# Side Chains on a Phosphatase Surface: a Minibinder Study

The surface to be covered belongs to D,D-heptose 1,7-bisphosphate phosphatase from Bacteroidota, an enzyme that removes a phosphate during the synthesis of bacterial heptose sugars. The binder lies over a patch built from helices, one strand and nearby loops. The patch mixes greasy side chains with polar ones and several positive charges.

The target sequence, which may be one domain of the protein: MTKHKAVFLDRDGVLNVERGDYTYLPEDFVLEYKVPEAVALLKQNNFLLIVVTNQGGLAKKLFTRAQMLACHSKLQQNCNNLIDAIYYAPAHPSVSASLARKPDSLMLEKALAKFNINPEASWLVGDQLRDMHAAEKVQVKGILVGPHPPGTYIMQVTNLWEATQIILNQA

The binder is an 84-residue minibinder. The starting design: MKVNIFLIDDDDDVEVVRFVTEVEVSSIEEIIEAVNKAAKEKGLPPDAKIVGVDVDLDKKVRIASVTYKDKNGKKYRAYAHVFD

Computed backbone of the complex, before any changes:
Amino acid sequence: MTKHKAVFLDRDGVLNVERGDYTYLPEDFVLEYKVPEAVALLKQNNFLLIVVTNQGGLAKKLFTRAQMLACHSKLQQNCNNLIDAIYYAPAHPSVSASLARKPDSLMLEKALAKFNINPEASWLVGDQLRDMHAAEKVQVKGILVGPHPPGTYIMQVTNLWEATQIILNQA
Amino acid sequence: MKVNIFLIDDDDDVEVVRFVTEVEVSSIEEIIEAVNKAAKEKGLPPDAKIVGVDVDLDKKVRIASVTYKDKNGKKYRAYAHVFD
């Protein structure tokens, strides 16, 4: 059975604009630069697209599952329903420990197994070092995006659109 | 009314969201009917039973969801996001 290749995507700061607070209302969920175009281009190049997101606000009861799902529906609508799966980690360290919460790699491990993904042919795009650490634990290549000092990570660009160009030039 | 219907293969620590289909509906009853139909068509086990219904049609959110559990205790969720 041929293994698939994937791009794992953080949500906040990669797909939607980081607000510095929890994003749980669709009106606050604003897509980052050229996210729909990046999603379409990656799908055209035979990547599975799998979102992996820490959503500890659920455990802290700061928002509801319905609120989170409405944001994810808006994301899919704007991306022509091309995202294959959305994994979320509802636990928060102030409430309980969880291996699903990044920098731990359980969400990635579950997706790799469920979709029969070759980690060495796959990438993760995230806006924090904890995303890079989760990817490293499962041998998935990480690309750091966002307003970080130069040299924060070995593969670093501004946004998902630029990360997509790197991925497609090396795929 | 249009709805996007999603099937969720849920567990305690991680939820997988899969897109299923967009359908046209005209009432709340039809929304729930469409969710159940879509879930069955997209792989809900025949022994799965409804264990919860959660409807939040607030203008800001507009989600209707159904939670199922099969005989082995595995949970499934399907939901509709309602839009004009």

On the target, one helix presents Arg65, Ala66, Leu69, Ala70, Ser73, Gln76 and Gln77. The strand from Ala85 to Ala89 runs through the site, and another helix adds Met107 and Lys110. The starting binder meets them mainly with its β-strands: strand 1 carries Phe6 and Ile8, strand 2 carries residues 14 to 19, and strand 5 carries Arg77, Tyr79 and His81.

Both the structures and the verdicts here are computed, not measured, so whether any of these designs really binds is unknown. Each variant is compared with the parent, the best design so far; a variant predicted to bind better becomes the next parent.

## Glutamate in place of Arg18, isoleucine in place of Phe19 and Phe83

What follows when two strand 2 residues, Arg18 and Phe19, and Phe83 on strand 5 are all replaced?

Prediction: the trio is predicted to impair binding, so the starting design remains the parent. Arg18 only grazes target Asp84, and Glu18 has no lasting contact. Phe19 rests against target Asn81, whereas Ile19 just reaches it. Ile83 does gain contact with target Gln77, but binder Phe6 loses Gln76 and Ile63 loses Leu69 and Ala70. The smaller side chain at 19 may cover less surface, though the substitutions are not separated.

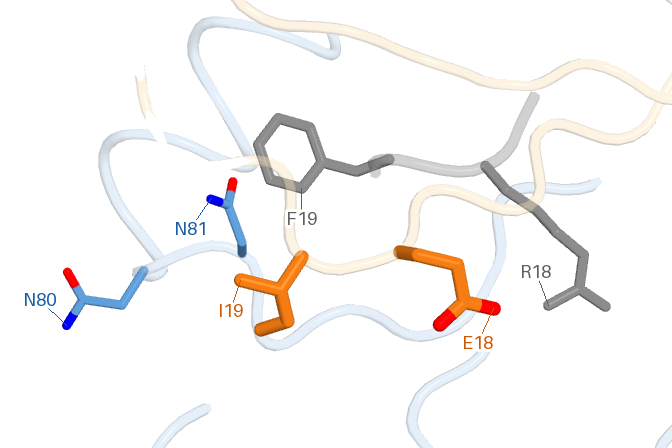
Glutamate in place of Arg18 and isoleucine in place of Phe19, near target Asn80 and Asn81, with the old binder laid onto the new pose; old side chains are gray, new ones orange and target residues blue. In every panel, a dashed line is a polar contact in that particular model; only those that persist from model to model count as bonds in the text.

## Serine in place of Glu15

What does a small, neutral side chain do at position 15, in strand 2?

Prediction: this variant is less likely to bind, by the model, and the parent stays. Glu15 forms a salt bridge with target Arg65 and a hydrogen bond to Tyr88. Ser15 keeps contact with Tyr88, now through a backbone-to-backbone hydrogen bond, but it has no charge to offer Arg65. Losing that charge pairing probably costs more than the new contacts return.

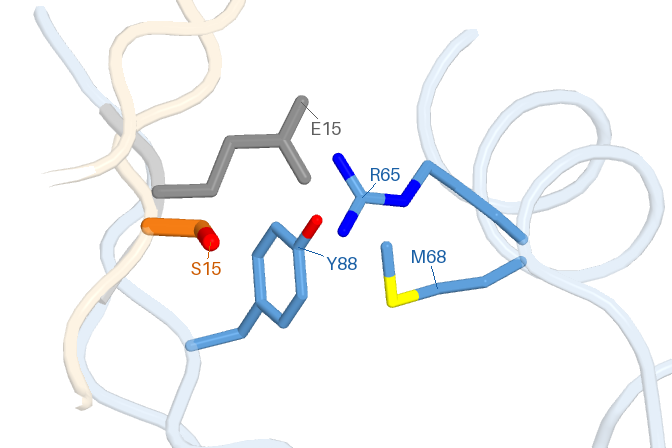
Serine in place of Glu15, with target Arg65, Met68 and Tyr88.

## Leucine in place of Phe6 and Glu15, alanine in place of Val17

How does the binder respond to leucine at position 6 in strand 1 and at position 15 in strand 2, with alanine at 17?

Prediction: predicted binding is far weaker, and the parent is kept. The model no longer places the binder reliably, so the new contacts cannot be read. In the parent, Phe6 covers target Ser73 and Gln76, Glu15 pairs with Arg65, and Val17 lies on Ile86 while its backbone bonds to that residue's backbone. The set removes a charge and an aromatic ring together, a likely but unseparated cause.

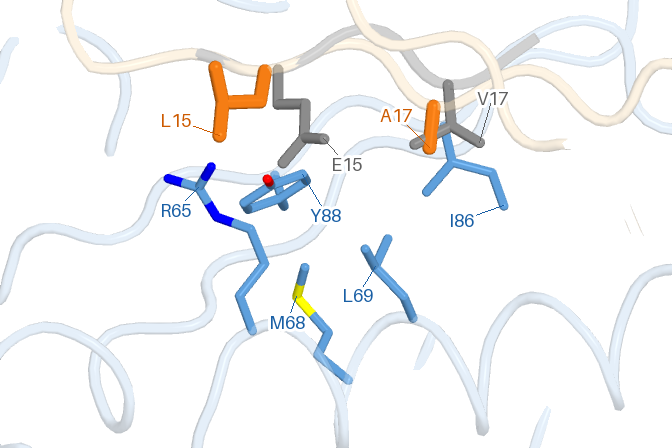
Leucine in place of Glu15 and alanine in place of Val17, with target Arg65, Met68, Leu69, Ile86 and Tyr88.

## Tyrosine in place of Phe6

Does adding a hydroxyl group to the ring at position 6, in strand 1, matter?

Prediction: the substitution is predicted to be harmless, leaving binding about level; the parent does not change. Tyr6 still lies against target Ser73 and Gln76, as Phe6 does, and adds a hydrogen bond to Ser73. The ring is retained, which fits the even result, but the contacts do not show why the extra bond brings no benefit.

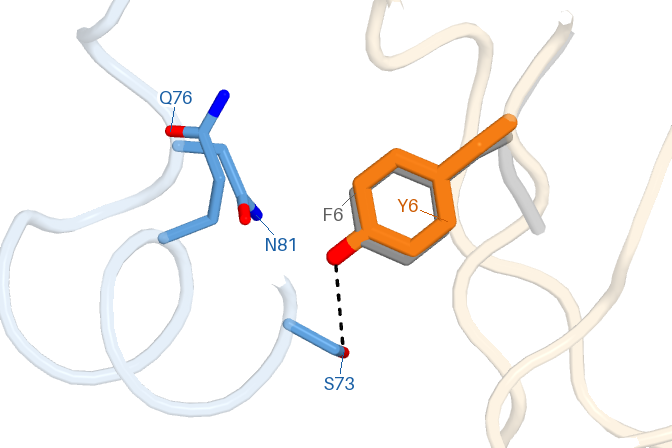
Tyrosine in place of Phe6, with target Ser73, Gln76 and Asn81.

## Serine in place of Asp12, leucine in place of Arg77 and Phe83, arginine in place of Tyr79

Can strand 5 take three substitutions at once, alongside one in the loop at Asp12?

Prediction: the group is predicted to be very harmful, and the parent stands. No trustworthy placement on the target emerges. Before the change, Tyr79 covers target Leu69, Arg77 sits close to the like-charged Arg65, Phe83 grazes Gln77, and Asp12 has no lasting contact. Putting a positive charge where an aromatic ring meets Leu69 is one plausible problem among the four.

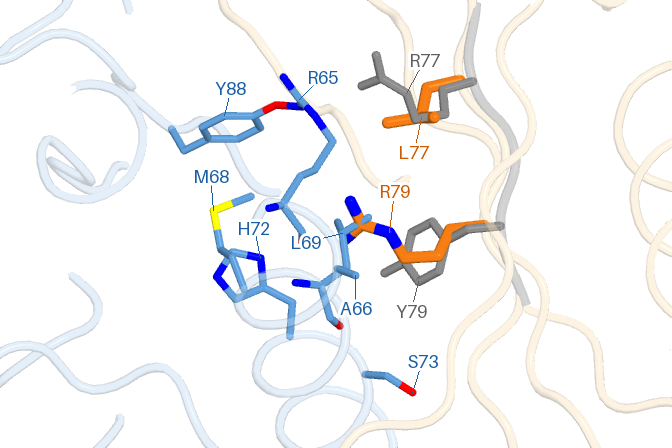
Arginine in place of Tyr79 and leucine in place of Arg77, with the variant laid onto the earlier design's pose, near target Arg65, Ala66, Met68, Leu69, His72, Ser73 and Tyr88.

## Proline in place of Ile8

Position 8 lies within strand 1. What does proline do there?

Prediction: predicted binding is much weaker, so the parent carries on. Ile8 rests on target Leu69; for Pro8, the model gives no dependable pose. Proline lacks the backbone NH that strands use for pairing, so the likely damage is to the binder's own strand. With only one substitution made, the loss belongs to this position.

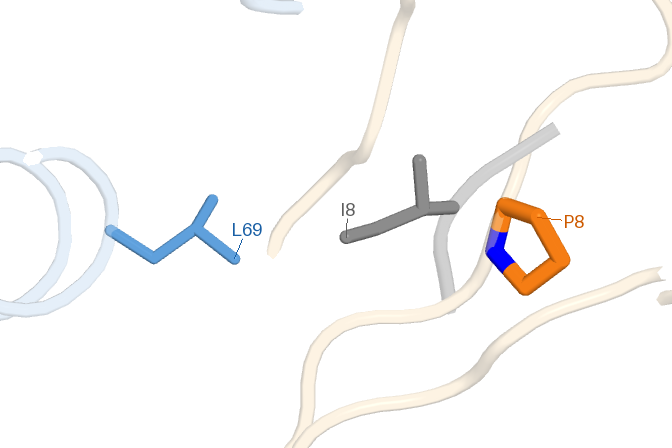
Proline in place of Ile8, with target Leu69.

## Valine in place of Asp9, tryptophan in place of Val14, phenylalanine in place of Ile63, asparagine in place of Phe83

How do a neutral residue at 9, larger rings at 14 and 63, and a polar residue at 83 fare together?

Prediction: together they are predicted to impair binding severely, and the parent is retained. The variant has no reliable docked position. The parent's Asp9 forms a salt bridge with target Lys114, Val14 touches Tyr87 and Met107, and Ile63 covers Ala66, Leu69 and Ala70. Bulk and lost charge may both contribute, but nothing here tells them apart.

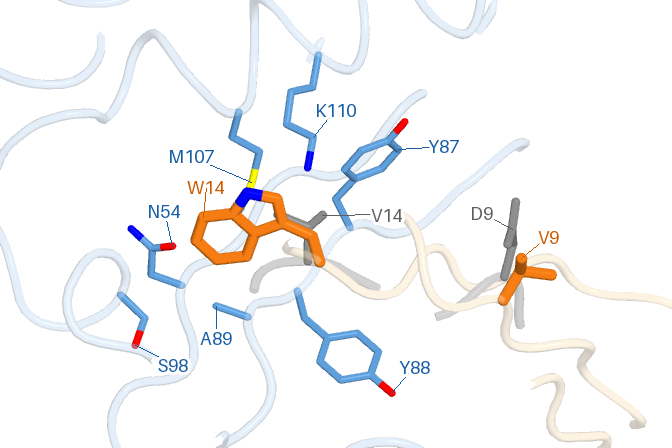
Tryptophan in place of Val14 and valine in place of Asp9, with target Asn54, Tyr87, Tyr88, Ala89, Ser98, Met107 and Lys110.

## Leucine in place of Asn4, glutamine in place of Asp12, aspartate in place of Glu15

Does position 15 tolerate a shorter acid while Asn4 in strand 1 and Asp12 in the loop also change?

Prediction: the model makes this variant far less likely to bind, and the parent remains. Its pose is too uncertain to interpret. Glu15 had bridged to target Arg65 and bonded to Tyr88, while Asn4 only skimmed Ser73 and Gln77. Asp15 keeps the negative charge but has a shorter reach, which may matter; the other two changes could equally be involved.

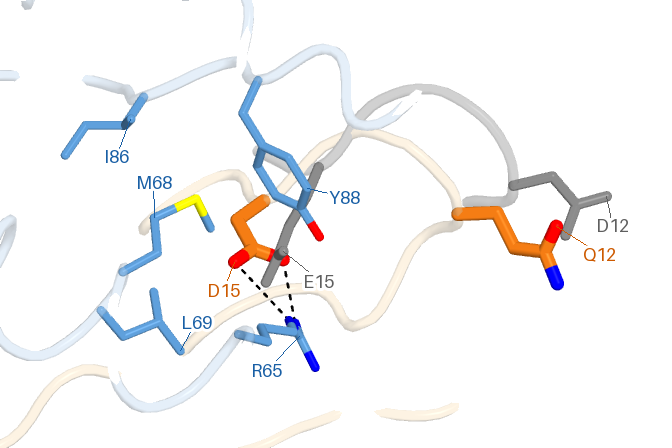
Aspartate in place of Glu15 and glutamine in place of Asp12, with target Arg65, Met68, Leu69, Ile86 and Tyr88.

## Proline in place of Asp11, glutamate in place of Asp12, phenylalanine in place of Arg18, histidine in place of Arg77

Four positions change, from the end of strand 1 to strand 5. What is the net effect?

Prediction: predicted binding is weaker, and the parent is unchanged. Phe18 gains broad contact with target Ala85, Lys114 and Phe115. Against that, Pro11 gives up the salt bridge from Asp11 to Lys110, and His77 no longer meets Arg65. Glu12, like Asp12, makes no lasting contact. The lost charge pair may outweigh the new aromatic contact.

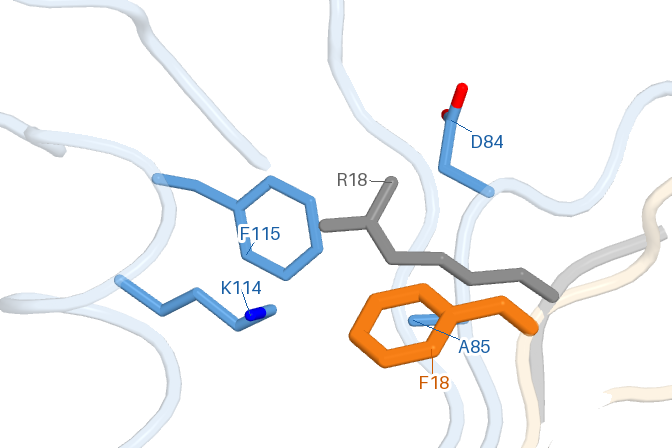
Phenylalanine in place of Arg18, with target Asp84, Ala85, Lys114 and Phe115.

## Glycine in place of Asn4, threonine in place of Val61, valine in place of Tyr79

What if strand 1, a loop and strand 5 each receive a smaller or more polar residue?

Prediction: the combination is predicted to be harmful, so the parent holds. Gly4 loses the light contact Asn4 had with target Ser73 and Gln77. Thr61 still covers Ala66 and adds Gln67, and Val79 still meets Leu69. Elsewhere, Ile63 drops its contacts with Leu69 and Ala70. Reduced side-chain coverage is a reasonable reading, without a single culprit.

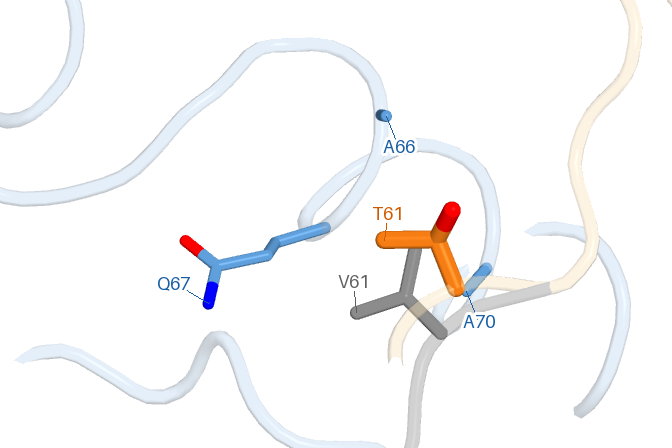
Threonine in place of Val61, with target Ala66, Gln67 and Ala70.

## Tyrosine in place of Val14, serine in place of Glu15, glutamate in place of Arg77

Serine returns at position 15, now with tyrosine beside it and an acid on strand 5. Does the company matter?

Prediction: this variant is predicted to improve binding and becomes the new parent. Val14 touches target Tyr87 and Met107; Tyr14 spreads over those plus Ala100, Leu106 and Lys110. Arg77 had faced Arg65 with like charge, whereas Glu77 forms a salt bridge with it. That reversal may offset the charge lost with Glu15, since serine alone was predicted to be harmful.

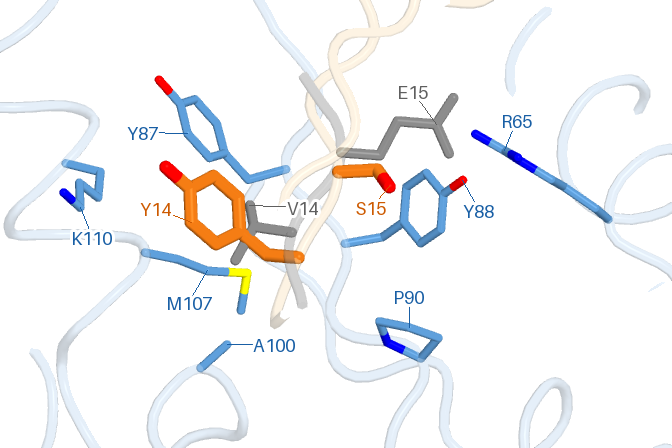
Tyrosine in place of Val14 and serine in place of Glu15, with target Arg65, Tyr87, Tyr88, Pro90, Ala100, Met107 and Lys110.

## Glutamine in place of Asn4

What does a longer amide do at position 4, in strand 1?

Prediction: the new parent is this variant, which is more likely to bind, by the model. Asn4 had only glancing contact with target Ser73, Gln77 and Asn81. Gln4 lies against Gln77 and hydrogen-bonds to Asn81. Nearby, Glu22 gains a hydrogen bond to Asn81, while the one to Ser73 passes from His81 to Tyr79. Greater reach with the same polarity probably helps, and here the gain belongs to one substitution.

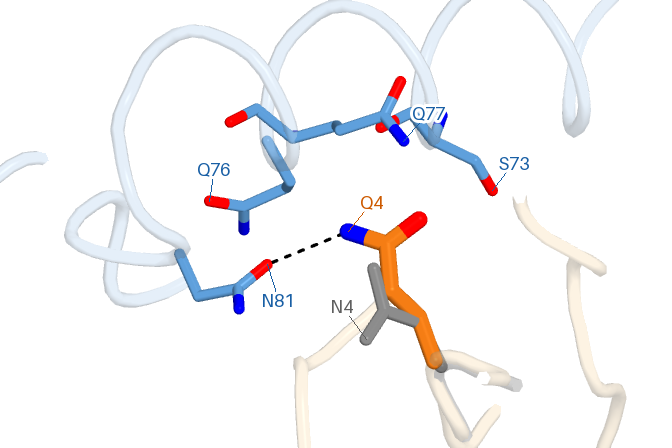
Glutamine in place of Asn4, with target Ser73, Gln76, Gln77 and Asn81.

## Valine in place of Ile8, tyrosine in place of Asp11, leucine in place of Val61

Two strand 1 residues and one loop residue change. Where does that leave the interface?

Prediction: binding is predicted to be stronger, and all three substitutions are carried into the new parent. Val8 keeps target Leu69 but loses Arg65. Position 11 has no lasting contact before or after, and Leu61 covers the same Ala66 and Gln67 as Val61. Ile63 regains Leu69, and Tyr79 hydrogen-bonds to that residue's backbone. These modest shifts do not clearly explain the gain.

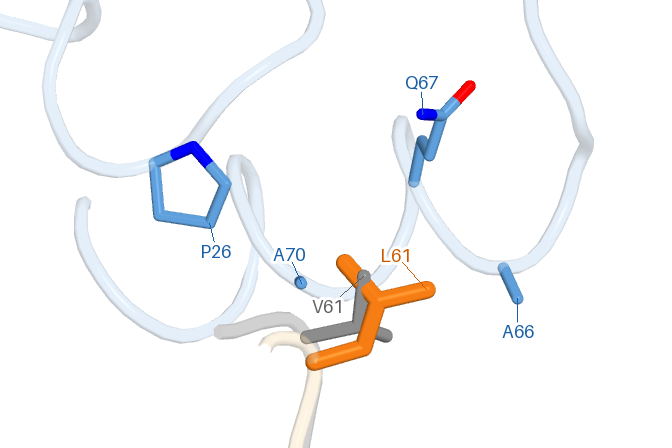
Leucine in place of Val61, with target Pro26, Ala66, Gln67 and Ala70.

## Leucine in place of Val3, glycine in place of Asp13, valine in place of Ile28, arginine in place of Lys40

Can changes mostly away from the target, two of them in helix 1, alter the result?

Prediction: they are predicted to be helpful as a set, giving a new parent. Positions 3, 28 and 40 make no lasting target contact before or after. Gly13 still skims Ala89, Pro90, Ser98 and Ala100, losing only Leu106. Gln4 and His81 gain hydrogen bonds to Ser73, and Val8 meets Arg65 again, while Gln4 leaves Gln77. The contacts do not reveal which substitution matters.

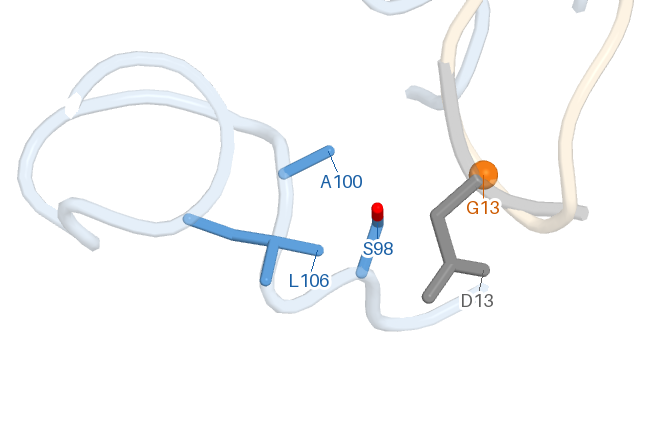
Glycine in place of Asp13, with target Ser98, Ala100 and Leu106.

## Valine in place of Tyr14, methionine in place of Ile31, tyrosine in place of Leu61

What happens when position 14 goes back to valine, with changes in helix 1 and the loop at 61?

Prediction: the set is predicted to weaken binding greatly, so the parent stays as it was. Val14 still touches target Tyr87, Met107 and Lys110, but loses Ala100. Tyr61 keeps most of Leu61's contacts and adds a hydrogen bond to Gln67; position 31 touches nothing. Val8 loses Arg65 and Leu69, and Ile63 loses Ala70. Less aromatic surface at 14 may contribute, but the contacts hardly account for so large a drop.

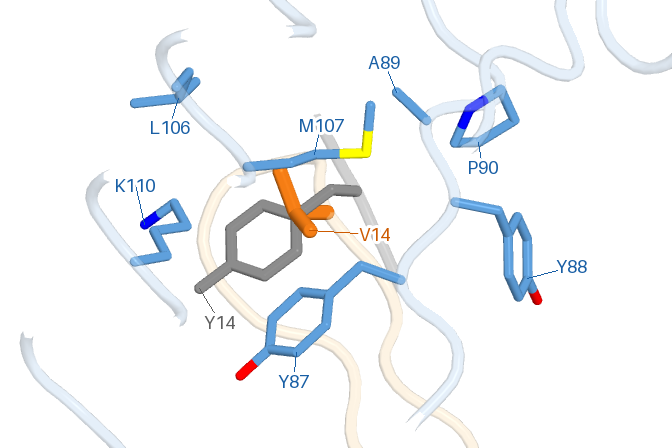
Valine in place of Tyr14, with target Tyr87, Tyr88, Ala89, Pro90, Leu106, Met107 and Lys110.

## The design that stands at the end

The best design overall is the parent that entered that last comparison, the one with Leu3, Gly13, Val28 and Arg40. Its predicted binding is far stronger than that of the starting design.

The final sequence: MKLQIFLVDDYDGYSVVRFVTEVEVSSVEEIIEAVNKAAREKGLPPDAKIVGVDVDLDKKLRIASVTYKDKNGKKYEAYAHVFD

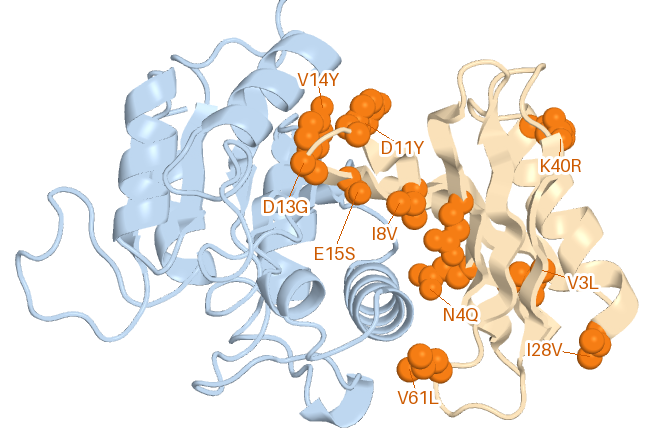
The whole final complex, with the target in pale blue, the binder in pale orange and the side chains that differ from the start as orange spheres.

## What this target wants from a binder

The predictions favor an interface carried by strands 1, 2 and 5, with help from positions 61 and 63. Target Arg65 calls for a negative charge: in the final model, Asp10 and Glu77 both pair with it. Serine at 15 looks costly while Arg77 is present but acceptable beside Tyr14 and Glu77, so these positions are best considered together.

Near target Tyr87, Met107 and Lys110, tyrosine at 14 is favored. Valine there does worse in the last comparison and tryptophan fails in another group, though other changes accompany both. Position 4 suits a long, polar side chain; glutamine's benefit is the clearest single gain. Position 6 suits an aromatic ring, with phenylalanine and tyrosine about equal.

Around target Leu69 and Ala66, the predictions favor a branched aliphatic residue at 8, leucine at 61, isoleucine at 63 and tyrosine at 79. Support for 61, 63 and 79 comes only from grouped changes.

The clearest thing to avoid is proline at position 8, inside strand 1. More tentatively, avoid a positive or neutral residue at 77, and replacements for Phe83, since isoleucine, leucine and asparagine there all appear in weaker groups. Finally, contacts are an incomplete guide: some predicted gains come with changes that hardly touch the target.